The target is a PIN domain-containing protein from Alphaproteobacteria.

Target sequence: MIGLDTNLLVRYILDDDPHWSPIVTRFLDDNLSPERPGYINPVTLAELVWVLRRQPGYDRARLADVIDGLLVSDSLILGEADAVARALSGFRAGTAGFADHLIAELNQAAGAVRTVTLDRAAAKNPPFVPLSQEA

Starting antibody Fv, numbered sequentially along each chain: VH: QVQLVQSGAEVKKPGASVKVSCKASGYIFSIYEIHWVRQAPGQGLEWMGRIKPVSGETKYAPRLQDRVTMTRDTSTSTVYMELSSLRSEDTAVYYCARGGIFQSTKDYWGQGTTVTVSS VL: DVVMTQSPLSLPVTLGQPASISCKSSQSLVDSDGNTALNWFQQRPGQSPRRLIYEASNRDSGVPDRFSGSGSGTDFTLKISRVEAEDVGVYYCMQYLDDTYTFGQGTRLEIK

Folding the sequences together gives this model.
């Protein structure tokens, strides 16, 4: 199992660097398989989505399709895949960013009953709740 | 390397159907759309439709919607385009292309498949 | 139904001279995010097409810097600052607004 870093994934997905993108593509094709998958942890995935959303044409629907494609690949393992899948579902349906959904789902997977936020957009999505003024 | 390899040339009679395959290799098949584009002899490019391998979701050009079907087989990393009720005007080279047609992602094209419809 | 109209349809050019290809759409290609849904493609003789320019003005990696795209809304231009022999082929604009796709008729670039 081979850990994959954000910069490597960005060059691979965008295929935008004439030097590094071919090298990364060949590396992944030669080394990843169902028997020896690539590993993407939740921190890397959140960072990847943050980088991609800055690119032209990477709207919410496209970002969701990329995350979904990574989840279903038999050559990849995503850390906390169940939480990622739930975060993806919330991301498609809502207006909050993917990382916000992922934070909430990881907190819930760890046993948190709610996730407290100052972010008004995130507070509209369960399990987020706004910080109370009575605190 | 990223490759899209298409099935061989076909000769068909009017009213028949044709099914062209496009086998993808060298990348993670599930994260990119596949588009089909055709080109009649001496003519320009015509977009036919696209498929998302992750879900099988399709979208077709309105002119062809009633006659075109696109499918995929994730186990072989292959997409298929089937065109039914063939007419002489369907004589063309048919290309598959991996996503990147409209975004920063690099495009890759198959070699083309010649389909000839003649009486 | 977005109609894409290219001019000229045939463009003979002397080696080393500039070339300019116009593309007009029947409606604005600016999407809801403010991006311009227009690409340019090159097809060399006997080859599959390849993309040169995406979102009207962004050059793909590996495309020579003598190629440039400009324009917005409905009027777009592809320019080649100095035509080389390898630039012979047909050039297409393509719109992709609302996840539907339409190519222009193509402009055939030839060396005089």
């Amino acid at each position: 199992m081979i850990g994959l870093d954000t910069n490597l994934l960005v060059r691979y997905i965008l295929d935008d660097d004439p030097h590094w993108s071919p090298i990364v593509t060949r590396f992944l094709d030669d080394n990843l398989s169902p028997e020896r998958p690539g590993y993407i942890n939740p921190v890397t995935l959140a960072e990847l989505v943050w980088v991609l959303r800055r690119q032209p044409g990477y709207d919410r629907a496209r970002l969701a399709d990329v995350i979904d494609g990574l989840l279903v690949s038999d050559s990849l393992i995503l850390g906390e895949a169940d939480a990622v899948a739930r975060a993806l579902s919330g991301f498609r349906a809502g207006t909050a960013g993917f990382a916000d959904h992922l934070i909430a789902e990881l907190n819930q997977a760890a046993g948190a009953v709610r996730t407290v936020t100052l972010d008004r957009a995130a507070a509209k999505n369960p399990p987020f709740v706004p910080l109370s003024q009575e605190a | 390397q990223v490759q899209l390899v298409q099935s061989g040339a076909e000769v068909k009679k009017p009213g028949a159907s044709v099914k062209v395959s496009c086998k993808a290799s060298g990348y993670i098949f599930s994260i990119y759309e596949i588009h089909w584009v055709r080109q009649a002899p001496g003519q320009g490019l015509e977009w036919m439709g696209r498929i998302k391998p992750v879900s099988g979701e399709t979208k077709y050009a309105p002119r062809l919607q009633d006659r075109v079907t696109m499918t995929r087989d994730t186990s072989t990393s292959t997409v298929y385009m089937e065109l039914s009720s063939l007419r002489s005007e369907d004589t063309a080279v048919y290309y598959c292309a991996r996503g990147g047609i409209f975004q920063s992602t690099k495009d890759y094209w198959g070699q083309g498949t010649t389909v000839t419809v003649s009486s | 139904d977005v109609v894409m109209t290219q001019s000229p349809l045939s463009l003979p050019v002397t080696l080393g001279q500039p070339a300019s290809i116009s593309c007009k759409s029947s409606q604005s290609l600016v999407d809801s995010d403010g991006n311009t849904a227009l690409n340019w493609f090159q097809q060399r003789p006997g080859q599959s097409p390849r993309r040169l320019i995406y979102e009207a003005s962004n050059r793909d990696s590996g495309v020579p810097d003598r190629f440039s795209g400009s324009g917005s809304g409905t009027d777009f231009t592809l320019k080649i600052s100095r035509v080389e022999a390898e630039d012979v082929g047909v050039y297409y604009c393509m719109q992709y607004l609302d996840d539907t796709y339409t190519f222009g008729q193509g402009t055939r670039l030839e060396i005089k």

All structures and binding effects here are inferred by computation rather than observed.

Q: What is the verdict on leucine in place of heavy Ile31, with arginine in place of light Asn35?

A: Predicted to be beneficial. Heavy Leu31 keeps the contacts with target Tyr12, Gly69 and Leu70 and adds Val66, perhaps fitting this nonpolar patch better. Light Arg35 meets target Pro56, which light Glu55 releases. Either swap could be responsible. This mutant becomes the parent, the best design so far, on which further swaps are made.

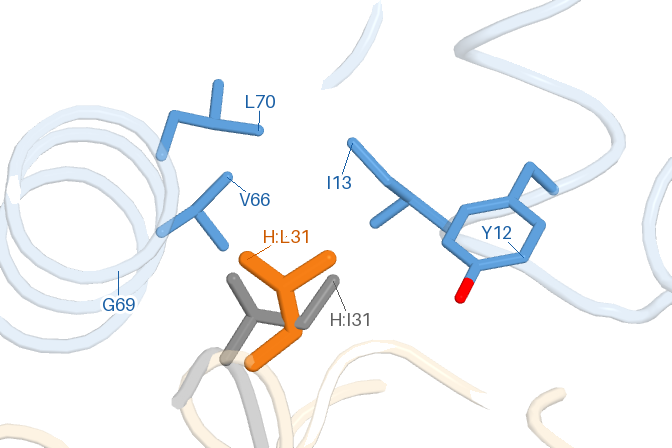
Leucine in place of heavy Ile31 near target Tyr12, Val66 and Leu70, with the old side chain gray, the new orange and the target blue. Each close-up shows one of several predicted models, with close polar atoms joined by dashes; the text follows the consensus of the predictions, so the two can differ.

Q: Is affinity lost or gained with lysine in place of heavy Val54 and isoleucine in place of heavy Phe102?

A: Predicted affinity falls sharply. In the parent, the valine lies against target Asp68 and Gly69, and the phenylalanine against target Leu14 and Val66. The mutant cannot be placed reliably, so the cause stays open.

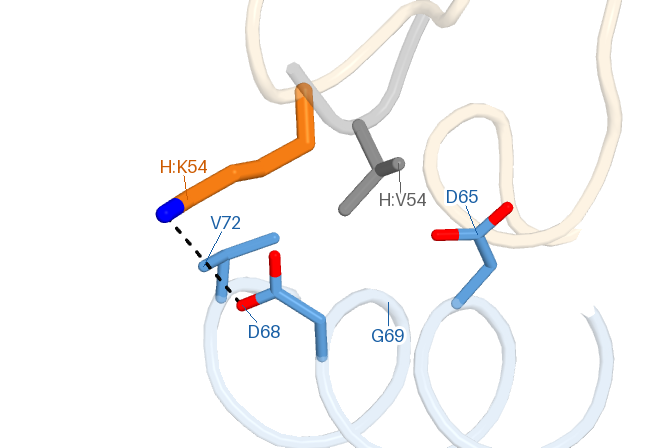
Lysine in place of heavy Val54, near target Asp68 and Gly69.

Q: Does glutamine in place of heavy Ile101, with isoleucine in place of light Arg35, favour or disfavour binding?

A: Neither, in the prediction. Heavy 101 trades a backbone hydrogen bond to target Arg62 for contact with Val66, while light Ile35 touches target Pro56 and Gly57. New contacts elsewhere bring no net benefit, and the parent stays.

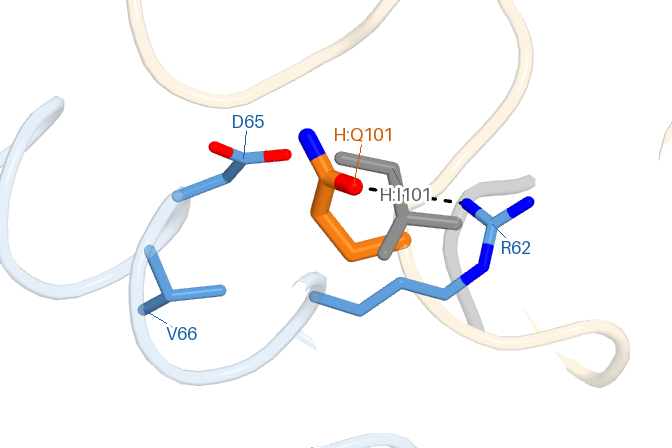
Glutamine in place of heavy Ile101, near target Arg62 and Val66.

Q: Would you expect isoleucine in place of heavy Leu31 and histidine in place of heavy Arg98 to loosen the hold?

A: Yes, the modelled hold loosens greatly. The isoleucine misses target Tyr12 and Val66, though it reaches Ile13 and Arg62. Histidine, shorter and mostly uncharged, loses arginine's salt bridge to target Asp15. Both losses may matter.

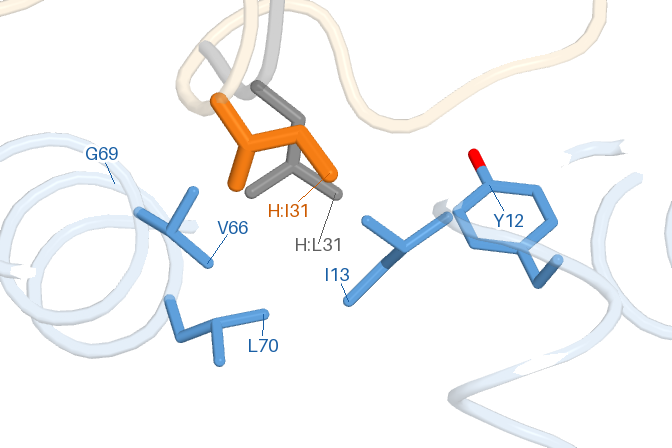
Isoleucine in place of heavy Leu31, near target Tyr12, Ile13 and Val66.

Q: Your verdict on serine in place of heavy Ile28 and threonine in place of heavy Val54?

A: Highly detrimental, by prediction, with no dependable structure. The isoleucine rests against target Tyr12 and Leu76, and the valine against target Asp68 and Gly69. Polar replacements plausibly weaken that packing.

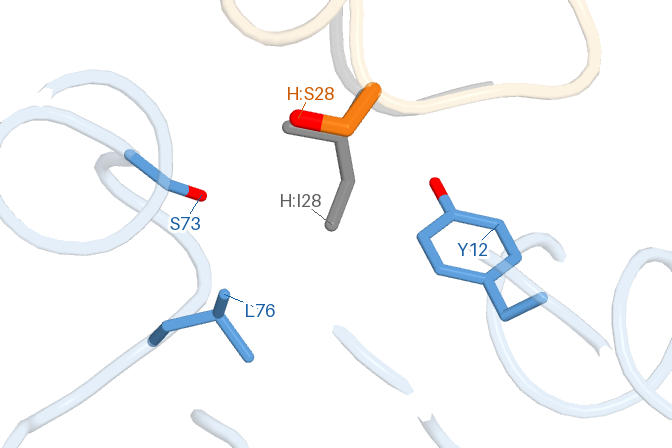
Serine in place of heavy Ile28, near target Tyr12 and Leu76.

Q: Take phenylalanine in place of heavy Tyr27, isoleucine in place of heavy Tyr32, asparagine in place of heavy Gln103 and tryptophan in place of light Asp33. Does affinity rise or fall?

A: Computed affinity falls steeply, and the binding geometry becomes uncertain. Of the four, only heavy Tyr32 is well engaged in the parent, hydrogen bonding to the backbone of target Tyr12 and Ile13. That makes its swap a suspect, though an unproven one.

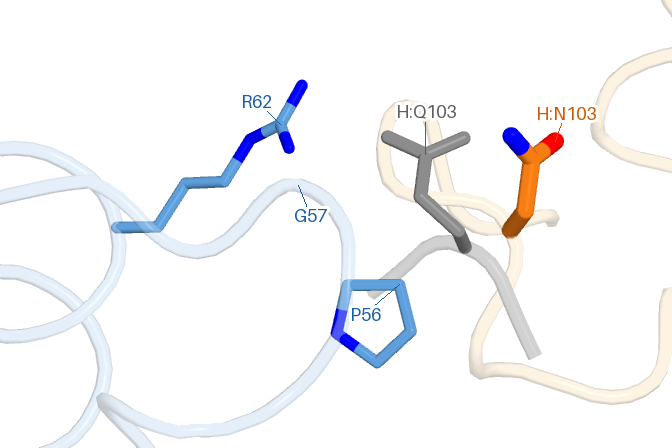
Asparagine in place of heavy Gln103, laid onto the parent's pose near target Pro56, Gly57 and Arg62.

Q: Is binding favoured or disfavoured by tyrosine in place of heavy Ser30 and glutamate in place of heavy Tyr32?

A: Disfavoured, the model says. Heavy Tyr30 reaches target Val72 and Ser73 but loses the hydrogen bond to Gly69. Heavy Glu32 leaves target Tyr12 and Ile13 to pair with Arg62, and heavy Arg98 loses target Asp15. The new salt bridge apparently cannot repay these losses.

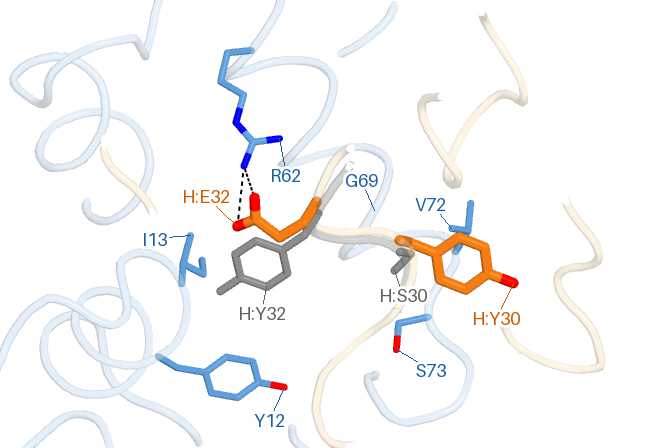
Tyrosine in place of heavy Ser30 and glutamate in place of heavy Tyr32, near target Ile13, Arg62 and Gly69.

Q: Would phenylalanine in place of heavy Tyr32 and arginine in place of heavy Lys106 loosen the hold?

A: No, the predicted hold tightens, and both swaps carry forward. Phenylalanine keeps a ring against target Ile13 while giving up tyrosine's hydrogen bonds, so those seem dispensable. Arginine touches target Asp15 as lysine does. The contacts do not explain the gain.

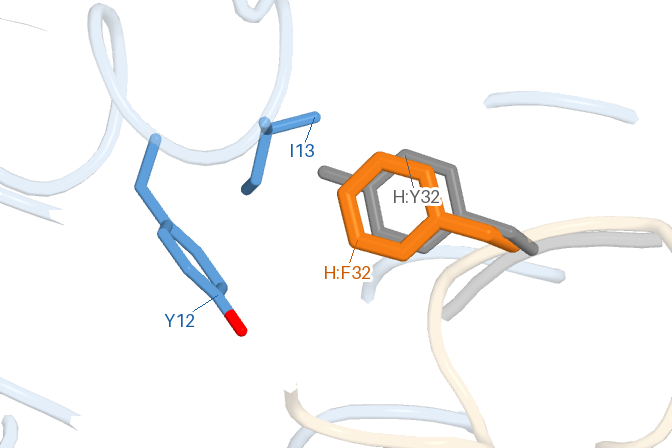
Phenylalanine in place of heavy Tyr32, near target Tyr12 and Ile13.

Q: What is the verdict on lysine in place of heavy Val54, now with histidine in place of heavy Arg106?

A: Predicted to be very detrimental, with no trustworthy placement. The parent's valine touches target Asp65, Asp68 and Gly69, and its arginine touches target Asp15. Both mutants with heavy Lys54 fare badly, suggesting that a compact fit matters more here than pairing with nearby acids, though neither isolates the swap.

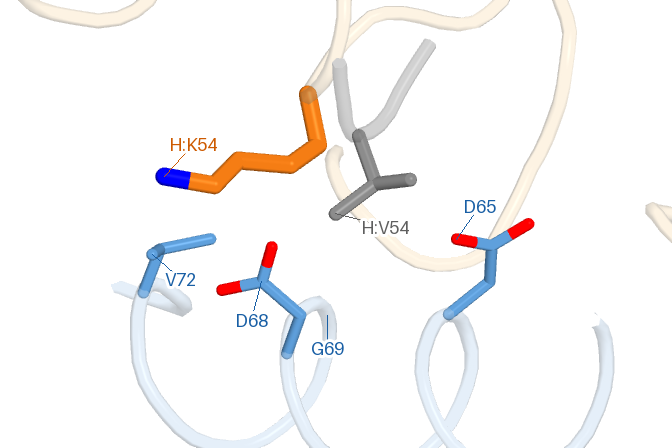
Lysine in place of heavy Val54, near target Asp65, Asp68 and Gly69.

Q: Can you tell me whether affinity is lost or gained with aspartate in place of heavy Glu33, isoleucine in place of heavy Lys52, valine in place of heavy Ile101 and asparagine in place of heavy Phe102?

A: Predicted affinity is gained, and this mutant becomes the parent. Heavy Asp33 keeps the salt bridge to target Arg62, while heavy 52 exchanges its salt bridge with target Asp65 for packing against Arg62. Two largely idle CDR-H3 positions engage: heavy Val101 meets target Gly57, Tyr58 and Arg62, and heavy Asn102 meets target Pro56. Heavy Thr105 also hydrogen bonds to the backbone of target Leu14. Smaller side chains may let the loop settle closer, but the credit belongs to the set.

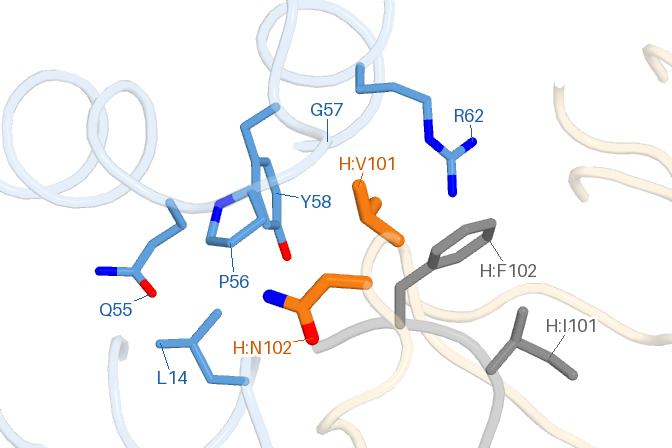
Valine in place of heavy Ile101 and asparagine in place of heavy Phe102, near target Pro56, Tyr58 and Arg62, with the old binder laid onto the new pose.

Q: Does lysine in place of heavy Ser55, with arginine in place of heavy Val101, favour or disfavour binding?

A: It disfavours modelled binding. The lysine forms a salt bridge with target Asp65 but approaches the positive target Arg92. The arginine keeps only target Arg62, another like charge, and heavy Ile52 and Asn102 lose their packing. Repulsion and crowding may both contribute.

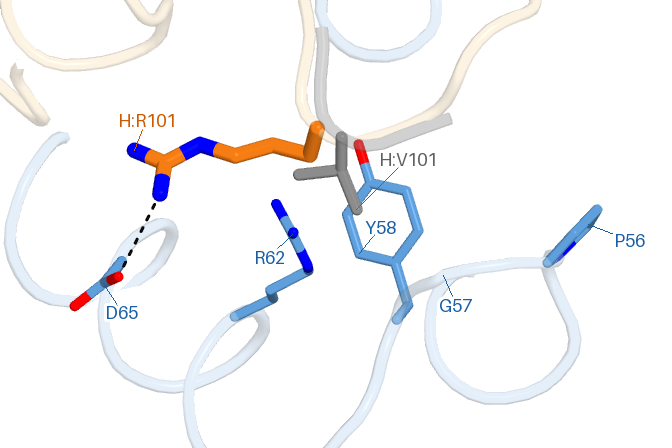
Arginine in place of heavy Val101, near target Gly57, Tyr58 and Arg62.

Q: Would you expect threonine in place of heavy Pro53 and glutamate in place of light Asp33 to loosen the hold?

A: No, the computed hold is about unchanged, and the parent stays. Heavy 53 makes no lasting contact either way, and light Glu33 only grazes target Pro56.

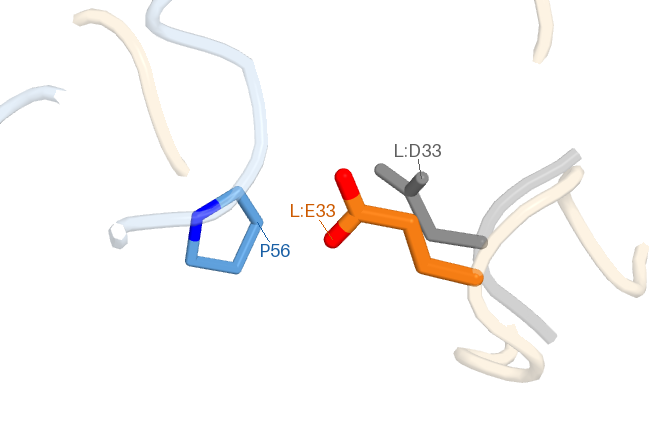
Glutamate in place of light Asp33, near target Pro56.

Q: Your verdict on valine in place of heavy Gly26 and proline in place of heavy Tyr108?

A: Strongly detrimental in the prediction, which finds no reliable complex. The glycine only brushes target Thr25 and Asp29, and the tyrosine target Asp15. Removing glycine and adding proline both restrict the backbone, so loop shape may be the trouble.

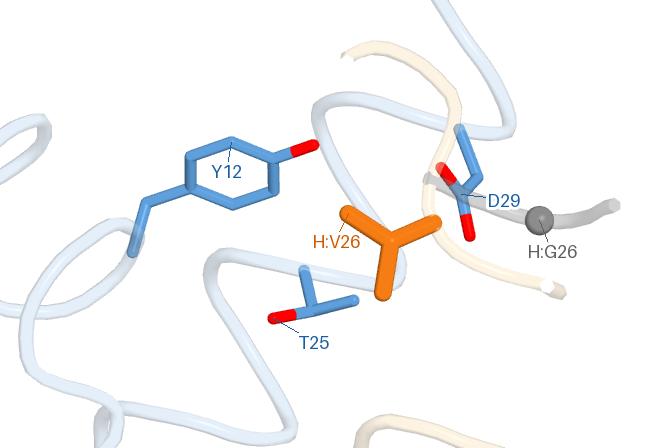
Valine in place of heavy Gly26, near target Thr25 and Asp29.

Q: Does affinity rise or fall with leucine in place of heavy Tyr27 and aspartate in place of heavy Ile52?

A: Predicted affinity drops a long way, leaving no credible pose. The tyrosine merely skims target Tyr12 and Asp29, though it might brace its own loop. The isoleucine leans on target Arg62, where an opposite charge may be no substitute for packing.

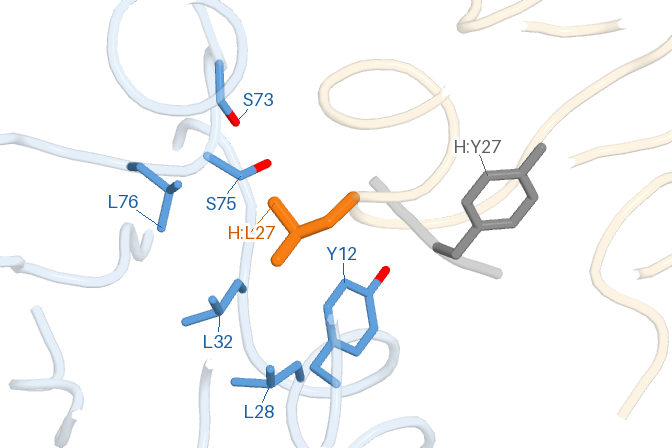
Leucine in place of heavy Tyr27, near target Tyr12 and Leu76.

Q: Is binding favoured or disfavoured by glutamine in place of heavy Leu31 and leucine in place of light Glu55?

A: Heavily disfavoured, by prediction. Glutamine keeps target Leu70 and hydrogen bonds to the backbone of Val66, but loses Tyr12 and Gly69. A polar amide probably suits this greasy patch poorly. The light swap, which loses a faint touch on target Pro56, may share the blame.

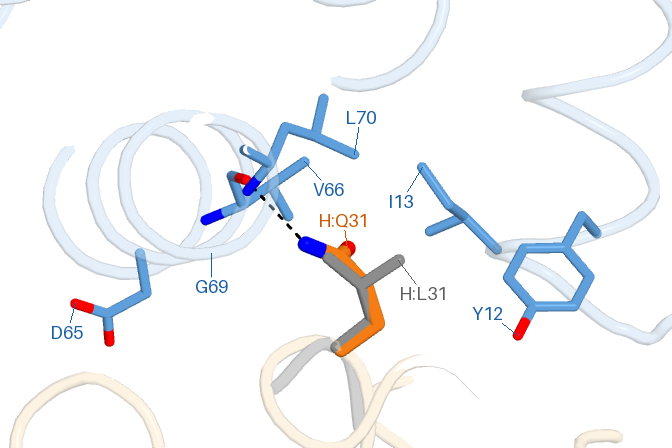
Glutamine in place of heavy Leu31, near target Tyr12, Val66 and Leu70.

Q: Would threonine in place of heavy Ser30 and glutamate in place of light Asp33 loosen the hold?

A: No, the modelled hold tightens, and both swaps join the parent. Threonine preserves serine's hydrogen bond to the backbone of target Gly69 and, with an extra methyl group, also reaches Val72. Light 33 has no stable contact before or after, so threonine is the likelier cause.

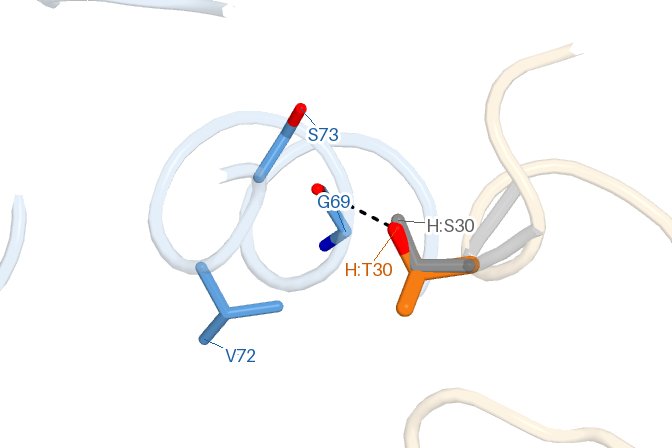
Threonine in place of heavy Ser30, near target Gly69 and Val72.

Q: What is the verdict on lysine in place of both heavy Gly26 and heavy Ile52?

A: Predicted to be detrimental. Heavy Lys26 meets target Asp29, and heavy Lys52 leaves target Arg62 to restore the salt bridge with Asp65. The antibody shifts, however, parting heavy Phe32, Val54 and Val101 from target Tyr12, Asp65 and Gly57 respectively. The lost packing seems to outweigh the new contacts.

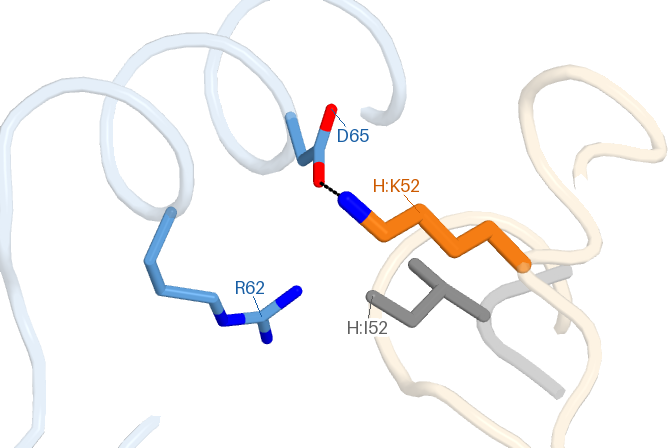
Lysine in place of heavy Ile52, near target Arg62 and Asp65.

The best design overall is the standing parent, with a confidently modelled interface and far better predicted binding than the start. It carries heavy Thr30, Leu31, Phe32, Asp33, Ile52, Val101, Asn102 and Arg106, with light Glu33 and Arg35.

Final sequence: VH: QVQLVQSGAEVKKPGASVKVSCKASGYIFTLFDIHWVRQAPGQGLEWMGRIIPVSGETKYAPRLQDRVTMTRDTSTSTVYMELSSLRSEDTAVYYCARGGVNQSTRDYWGQGTTVTVSS VL: DVVMTQSPLSLPVTLGQPASISCKSSQSLVDSEGRTALNWFQQRPGQSPRRLIYEASNRDSGVPDRFSGSGSGTDFTLKISRVEAEDVGVYYCMQYLDDTYTFGQGTRLEIK

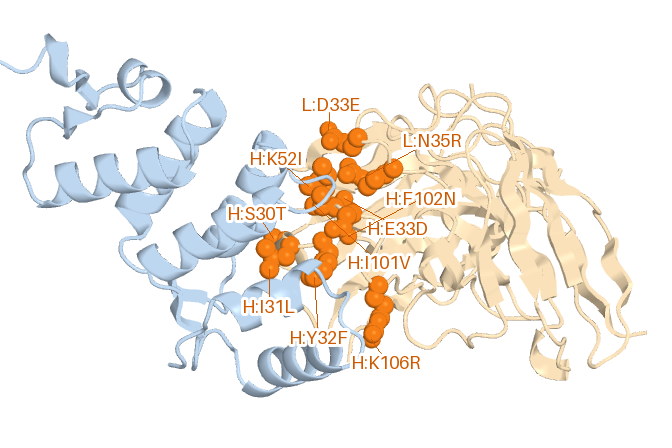
The final complex, with the target pale blue, the antibody pale orange and side chains that differ from the start as orange spheres.

Q: So what does this target want from a binder?

A: The predictions favour a closely packed CDR-H1 against target Tyr12, Ile13, Gly69 and Leu70: isoleucine at heavy 28, a small hydroxyl side chain at 30, leucine at 31 and an aromatic ring at 32. Around target Arg62 and its neighbours, they favour an acid at heavy 33 and compact nonpolar residues at heavy 52, 54 and 101. Heavy Arg98 supplies the positive partner for target Asp15, with heavy Thr105 and Arg106 hydrogen bonding to the nearby target backbone.

Since the swaps come in groups, individual lessons remain inferences. Still, the predictions argue against polar residues at heavy 28 and 31, long positive side chains at heavy 54 and 101, backbone restrictions at heavy 26 and 108, and salt bridges bought at the cost of packing.